# Minibinder variants against an HPr domain-containing protein

The target was an HPr domain-containing protein from unclassified Candidatus Omnitrophota.

Target sequence: MVEKKLVIKNKSGLHARPAAIFVQIANKYDCEITVRKGNQKVNGKSIMGIMMLAAEMGSKIVIVAEGDDAVQAVQELESLLLSDNLENFDGKKEKKI

Starting binder: SGGPLNEPQWRRLAAEVRELAEEPMLPDPEPHRRQAAEFLAMVERVVRAPSLPGRLRAFYRGRAADLEEVIRDLDREIAAQRRRRAAQ

A model of the two together, with the target as the first chain:
Amino acid sequence: MVEKKLVIKNKSGLHARPAAIFVQIANKYDCEITVRKGNQKVNGKSIMGIMMLAAEMGSKIVIVAEGDDAVQAVQELESLLLSDNLENFDGKKEKKI
Amino acid sequence: SGGPLNEPQWRRLAAEVRELAEEPMLPDPEPHRRQAAEFLAMVERVVRAPSLPGRLRAFYRGRAADLEEVIRDLDREIAAQRRRRAAQ
């Protein structure tokens, strides 16, 4: 079990497009992924769940992952949530702007 | 049976919304689009409840707007997928 506490730095928070990207990343991994905000707990592989968190920039959340690939999953999800630029979400693939 | 929801009714429907929100994303975009549309319909019904507190009404309206954007993205993905299949 891997648990990571973090503060969302993405200006859009976990709404529509960032939520979709979060869930796309989460679904690449076999581990179970749970996201918590305060008393709310949602399935990290459910876009409806992530949107129901209504997590804005500055929100404190906890990502909990359980499974063999949990470390890699949390690292990639953390990278998304700490980024202001969704274009750089996969690292070095995008052209310079 | 499509009338406005009273307080126990919208509380129960809101609980169902939270329960369904725990379901994982379906892998194919077409069934996922149907899942999102069903979820949106439930959220919209909660939003229309006359006794829903204003803060919760604003919250659920925000969720509905996000779901509408998700559904538009899924429609684009489905259209692109169909074009790829037609090309081969």
């Amino acid at each position: 079990m891997v648990e990571k506490k973090l503060v969302i730095k993405n200006k859009s928070g976990l709404h529509a497009r960032p939520a979709a990207i979060f869930v796309q990343i989460a679904n690449k991994y076999d581990c179970e992924i749970t996201v918590r905000k305060g008393n709310q707990k949602v399935n990290g592989k459910s876009i409806m769940g992530i949107m129901m968190l209504a997590a804005e920039m500055g929100s404190k959340i906890v990502i909990v992952a359980e499974g063999d690939d949990a470390v890699q999953a949390v690292q990639e999800l953390e990278s998304l949530l700490l980024s202001d630029n969704l274009e750089n979400f996969d690292g070095k693939k995008e052209k310079k702007i | 049976s499509g009338g406005p929801l009273n307080e126990p009714q919208w509380r129960r429907l809101a609980a169902e919304v939270r329960e369904l929100a725990e379901e994982p994303m379906l892998p194919d975009p077409e069934p996922h689009r149907r899942q999102a549309a069903e979820f949106l319909a439930m959220v919209e019904r909660v939003v229309r409840a006359p006794s829903l507190p204003g803060r919760l009404r604003a919250f659920y309206r925000g969720r509905a707007a996000d779901l509408e954007e998700v559904i538009r993205d899924l429609d684009r993905e489905i259209a692109a997928q169909r074009r790829r299949r037609a090309a081969q």

All structures and binding outcomes below were computed rather than measured.

## Helix 1 and the target's methionine patch

The prediction for L20K with E22Q was that binding went sharply up. Binder position 20 made no lasting target contact as leucine or lysine. At position 22, also in helix 1, glutamine kept the backbone hydrogen bond to target N43 and added one from its side chain to that residue's backbone. Unlike glutamate, glutamine can donate a side-chain hydrogen bond, which may have helped, although neither substitution was tested alone. Both were carried forward as the running best.

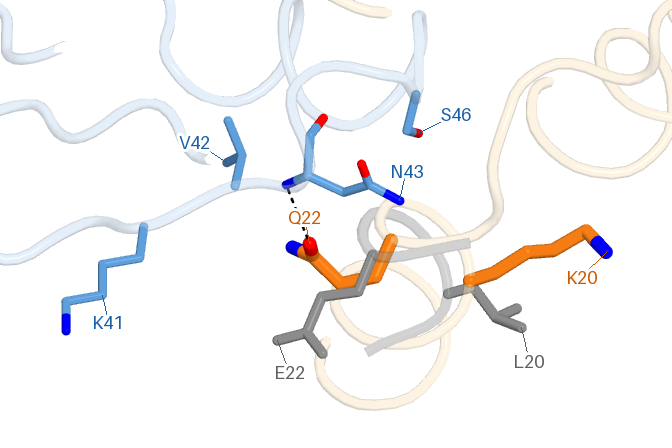
E22Q and L20K, with old side chains in gray, new ones in orange, and target K41, V42, N43 and S46 in blue. The close-ups each come from a single predicted structure, whose polar contacts are dashed; the text goes by what most predictions agree on, which may be fewer bonds.

The F39W and L67A form of the binder was modelled to grip the target more tightly. In helix 2, tryptophan lay against target M48 and M52, as phenylalanine had. In helix 3, alanine only grazed target M51, where leucine had made firmer contact. A broader ring may suit these flexible, nonpolar methionines, and the smaller residue may have made room for it. Both substitutions joined the running best.

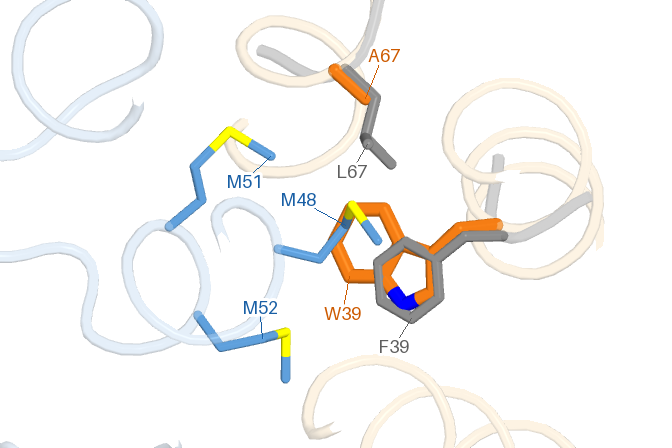
F39W and L67A with target M48, M51 and M52.

For the R18M and R55E variant, expected binding was about level with the running best's. Methionine at binder position 18, in helix 1, retained arginine's contact with target M52 and also reached target Q40. Position 55, in helix 3, had no persistent contact either way. The added contact brought no evident net benefit, and the pair was set aside.

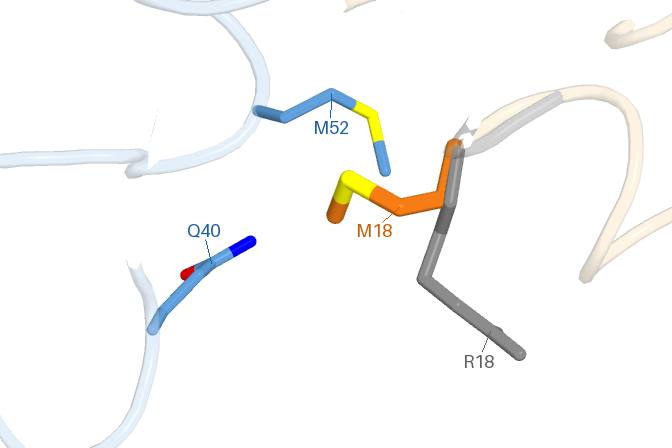
R18M with target Q40 and M52.

What E23Y with E69D did to predicted binding was weaken it. Binder loop position 23 still hydrogen-bonded to target S46 through its backbone, and the shorter acid at position 69, in helix 3, still met target A16. The contacts did not explain the decline, and neither substitution was kept.

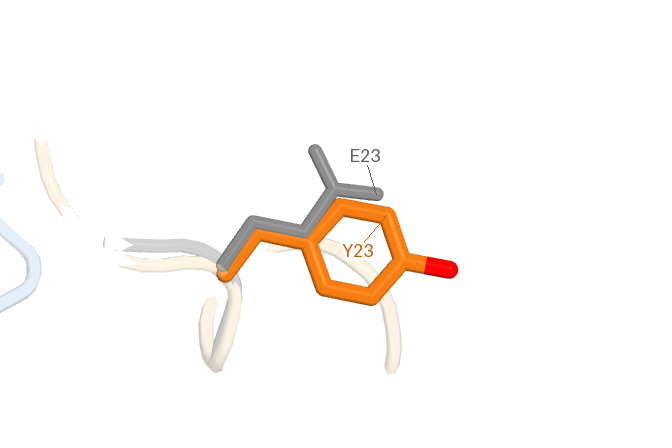
E23Y, with no target residue near enough to be drawn.

Where W39R and F59D were made, computed affinity fell steeply. Binder W39 had covered target M48 and M52, while F59, in helix 3, had rested against target M52 and A54. The variant could not be placed reliably on the target. Putting charges where aromatic rings had met a nonpolar surface was a likely cause, and the pair was rejected.

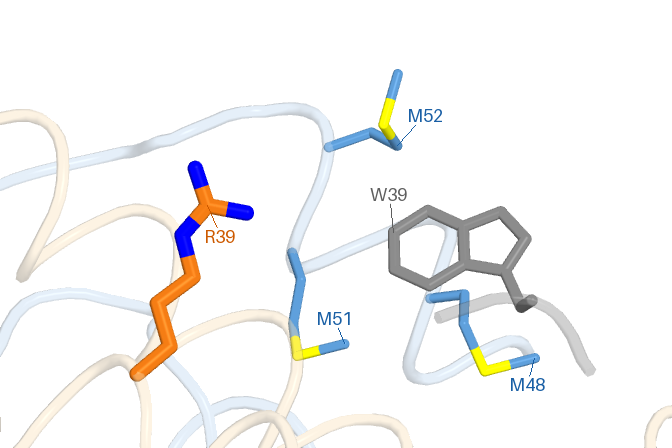
W39R laid onto the earlier design's pose, with target M48, M51 and M52.

Q35Y with W39M was expected to weaken binding greatly. In helix 2, tyrosine preserved position 35's contact with target M48, but methionine at 39 held only target M48 and lost M52. Binder H32 also parted from target I47. A narrow, flexible chain may have been unable to span the patch as a ring did, though the tyrosine could also have contributed. The running best stood.

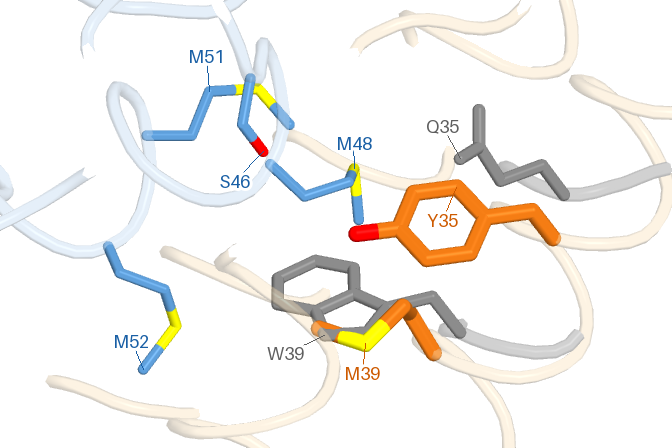
W39M and Q35Y with target S46, M48, M51 and M52.

## The surfaces around target G49 and H15

For V17F with A21L, predicted binding was far down. In helix 1, binder V17 had touched target M52, while A21 had sat against target M48, its backbone hydrogen-bonded to target S46 and G49. No dependable bound arrangement emerged for the variant. Such a close approach between backbones probably left little room for larger side chains, and both substitutions were dropped.

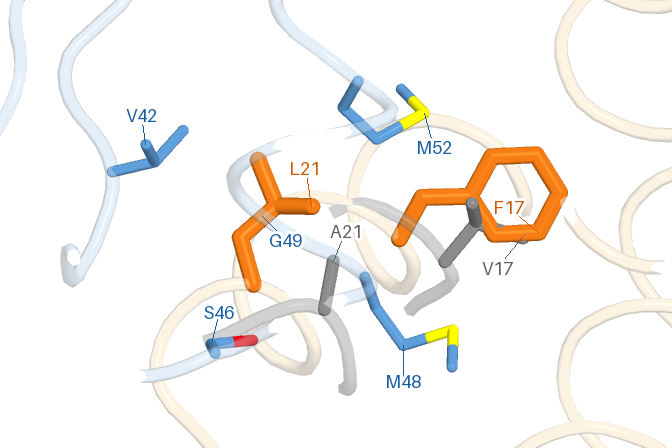
A21L and V17F with target V42, S46, M48, G49 and M52.

The H32Y and D66S form was predicted to hold the target less tightly. Tyrosine at binder position 32, in helix 2, kept the contact with target I47 and added M48. Serine at 66, in helix 3, touched target A16 and M51 but gave up aspartate's hydrogen bond and contact with target H15. Binder R63 bonded to that histidine instead, and binder V70 lost target M51. Losing the aspartate–histidine pairing plausibly outweighed the gains, and the variant was not retained.

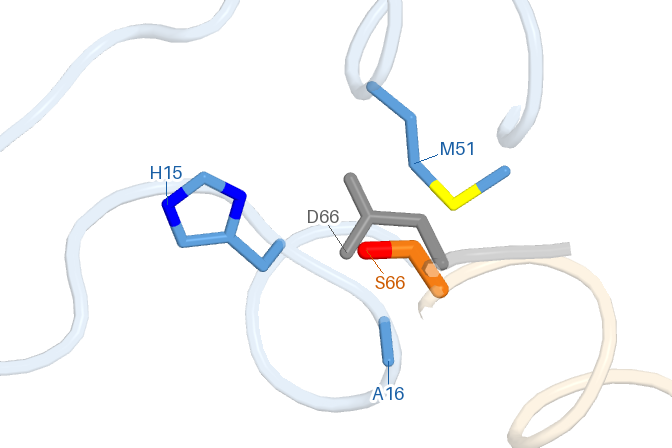
D66S with target H15, A16 and M51.

For the R18M and A36V variant, expected binding was stronger than the running best's. Binder M18 again added target Q40 to its contact with M52. In helix 2, valine brushed target I47 and M48, where alanine had brushed only M48. Other contacts shifted too: binder W39 gained target M51 and binder V70 gained target I47, which binder M25 and H32 lost. Since R18M had made little difference alongside R55E, the benefit may have depended on repacking around the valine, but no variant isolated it. Both substitutions entered the running best.

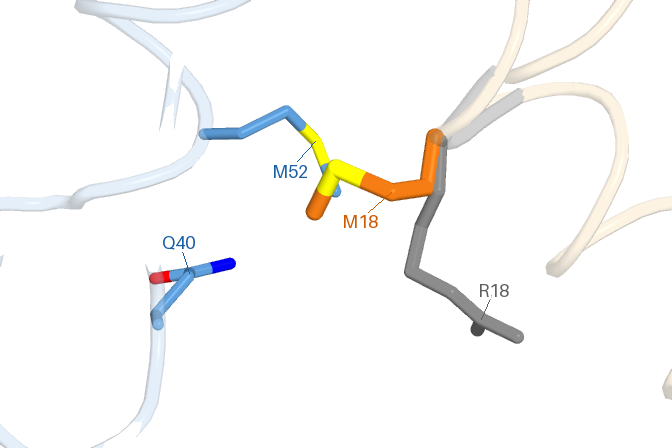
R18M with target Q40 and M52.

The modelled effect of A21F with D66I was to weaken binding severely. The variant had no trustworthy placement, so its contacts could not be read. Phenylalanine probably crowded the spot where binder A21 approached target M48 and G49, and isoleucine could not supply aspartate's hydrogen bond to target H15. Neither was kept.

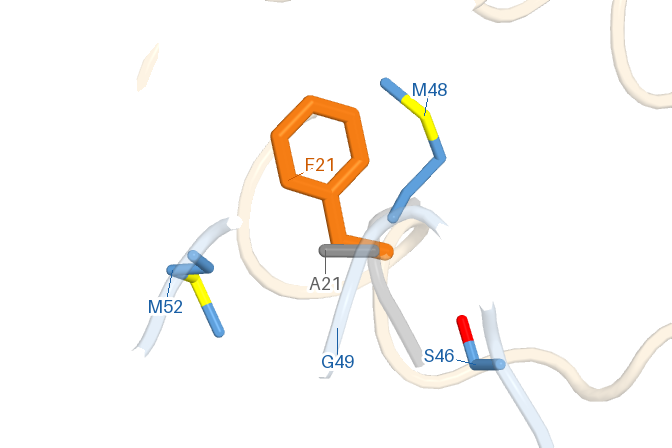
A21F with target S46, M48, G49 and M52.

## Helix 3 and neighboring contacts

Where D66F and E69M were made, predicted affinity dropped sharply. Phenylalanine at binder position 66 kept contact with target H15, A16 and M51 and extended to A19 and I47, but the hydrogen bond to H15 disappeared. Position 69 still met target A16, while binder V70 lost target A16 and I47. Wider nonpolar coverage apparently did not compensate for the missing polar bond and the disturbed neighbor. The pair was discarded.

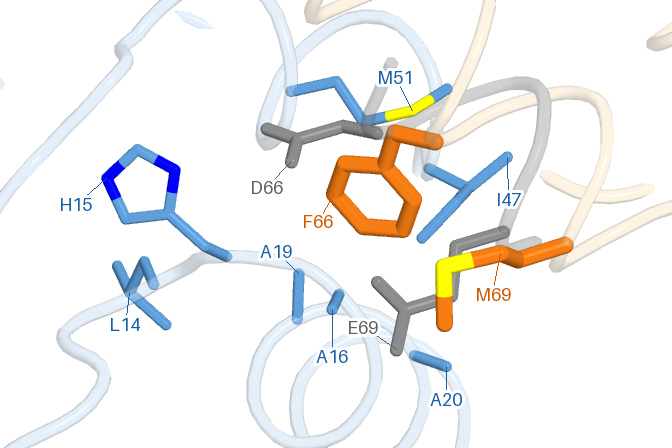
D66F and E69M with target L14, H15, A16, A19, A20, I47 and M51.

L26F with E69I was expected to leave binding about as it was. Binder loop position 26 had no stable target contact before or after, and isoleucine at 69 leaned on target A16 as glutamate had, suggesting that this contact did not require a charge. Binder R76 also came near the similarly charged target R17. The running best was unchanged.

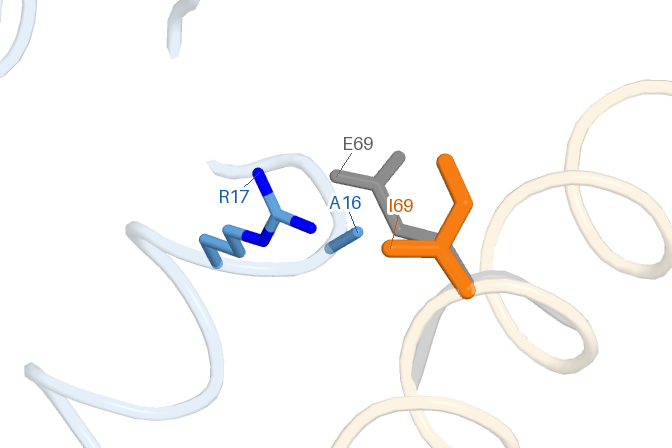
E69I with target A16 and R17.

The prediction for F59W with D66K put binding far lower. Tryptophan at binder position 59 kept target M52 but lost A54. Lysine at 66 stayed beside target H15 and M51, without the hydrogen bond to H15 or the contact with A16. Either charge reversal beside the histidine or a poorer fit of the larger ring could have been responsible, and neither substitution advanced.

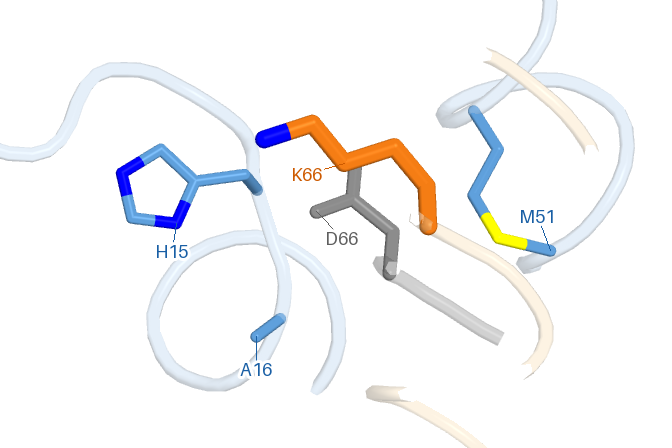
D66K with target H15, A16 and M51.

The A21M and A67L form was computed to grip the target much less tightly, and its bound position was uncertain. Binder A67 had only skimmed target M51, and leucine there had been compatible with a defined interface in the starting design. The likelier cause was therefore methionine replacing binder A21 close to target S46, M48 and G49, consistent with the leucine and phenylalanine variants at that position. The pair was dropped.

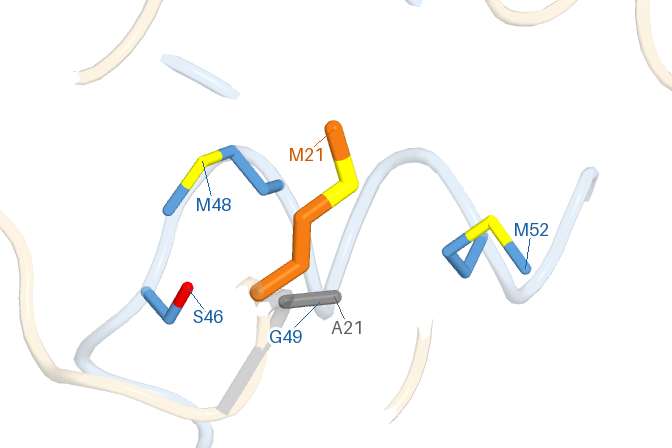
A21M laid onto the earlier design's pose, with target S46, M48, G49 and M52.

For the H32Y and D73W variant, expected binding was roughly on par with the running best's. Tyrosine firmed up binder position 32's marginal contact with target I47. In helix 3, D73 had scarcely reached target R17, whereas tryptophan lay across target A20, Q24 and F89. This larger footprint gave no clear predicted advantage, for reasons the contacts did not reveal, and it was not adopted.

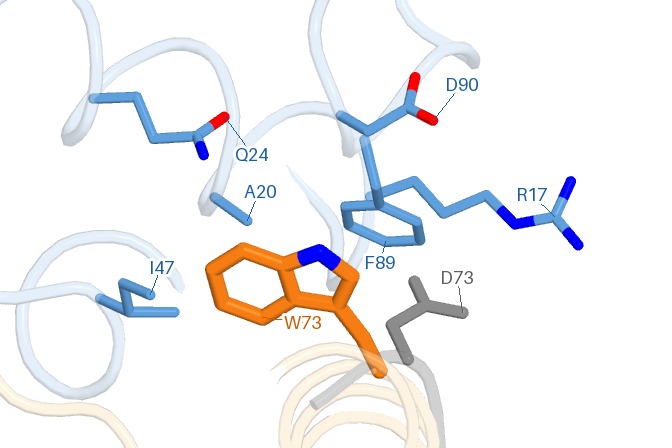
D73W with target R17, A20, Q24, I47, F89 and D90.

What V17M with V70M did to modelled binding was weaken it greatly. Binder position 17 lost its contact with target M52, and position 70, in helix 3, kept target A16 and I47 but lost M51. Binder M18, M25 and D66 also shed contacts. Compact, branched valines may have seated the helices better than long, flexible methionines. Neither substitution was retained.

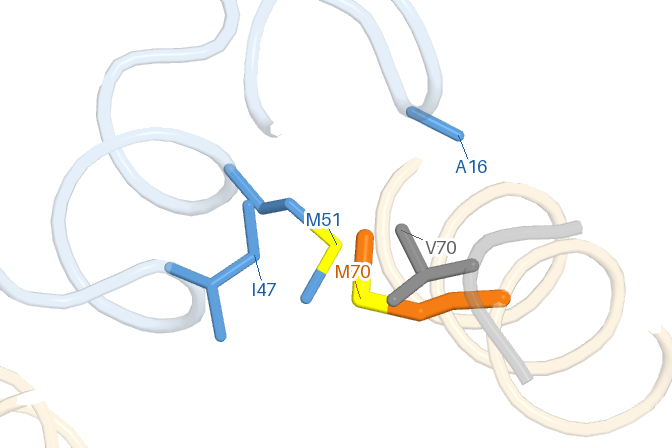
V70M with target A16, I47 and M51.

## The whole interface

The highest-ranked design carried R18M, L20K, E22Q, A36V, F39W and L67A. It had a confidently modelled interface and far stronger predicted binding than the starting binder.

Final binder: SGGPLNEPQWRRLAAEVMEKAQEPMLPDPEPHRRQVAEWLAMVERVVRAPSLPGRLRAFYRGRAADAEEVIRDLDREIAAQRRRRAAQ

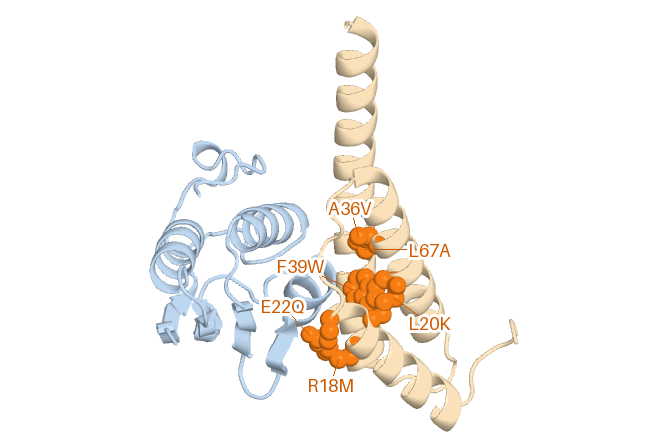
The final complex, with the target in pale blue, the binder in pale orange, and side chains that differ from the start as orange spheres.

Because substitutions came in pairs, preferences at single positions remained inferences. The predictions favored nonpolar cover for target M48, M51 and M52, with aromatic binder residues W39 and F59 and compact valines at 17 and 70. They also favored alanine at binder position 21, beside target G49, and aspartate at 66, hydrogen-bonded to target H15. Backbone hydrogen bonds from binder positions 21, 22, 23 and 25 held the target's N43–G49 stretch, supplemented by the Q22 side chain, while binder R63 bonded to the backbone of target M51.

The predictions disfavored variants that enlarged binder position 21, replaced D66, removed the ring at 39, placed charges on the methionine patch or lengthened both valines at 17 and 70. Extra contact at the edge did not reliably help; a close fit that preserved the hydrogen bonds appeared to matter more.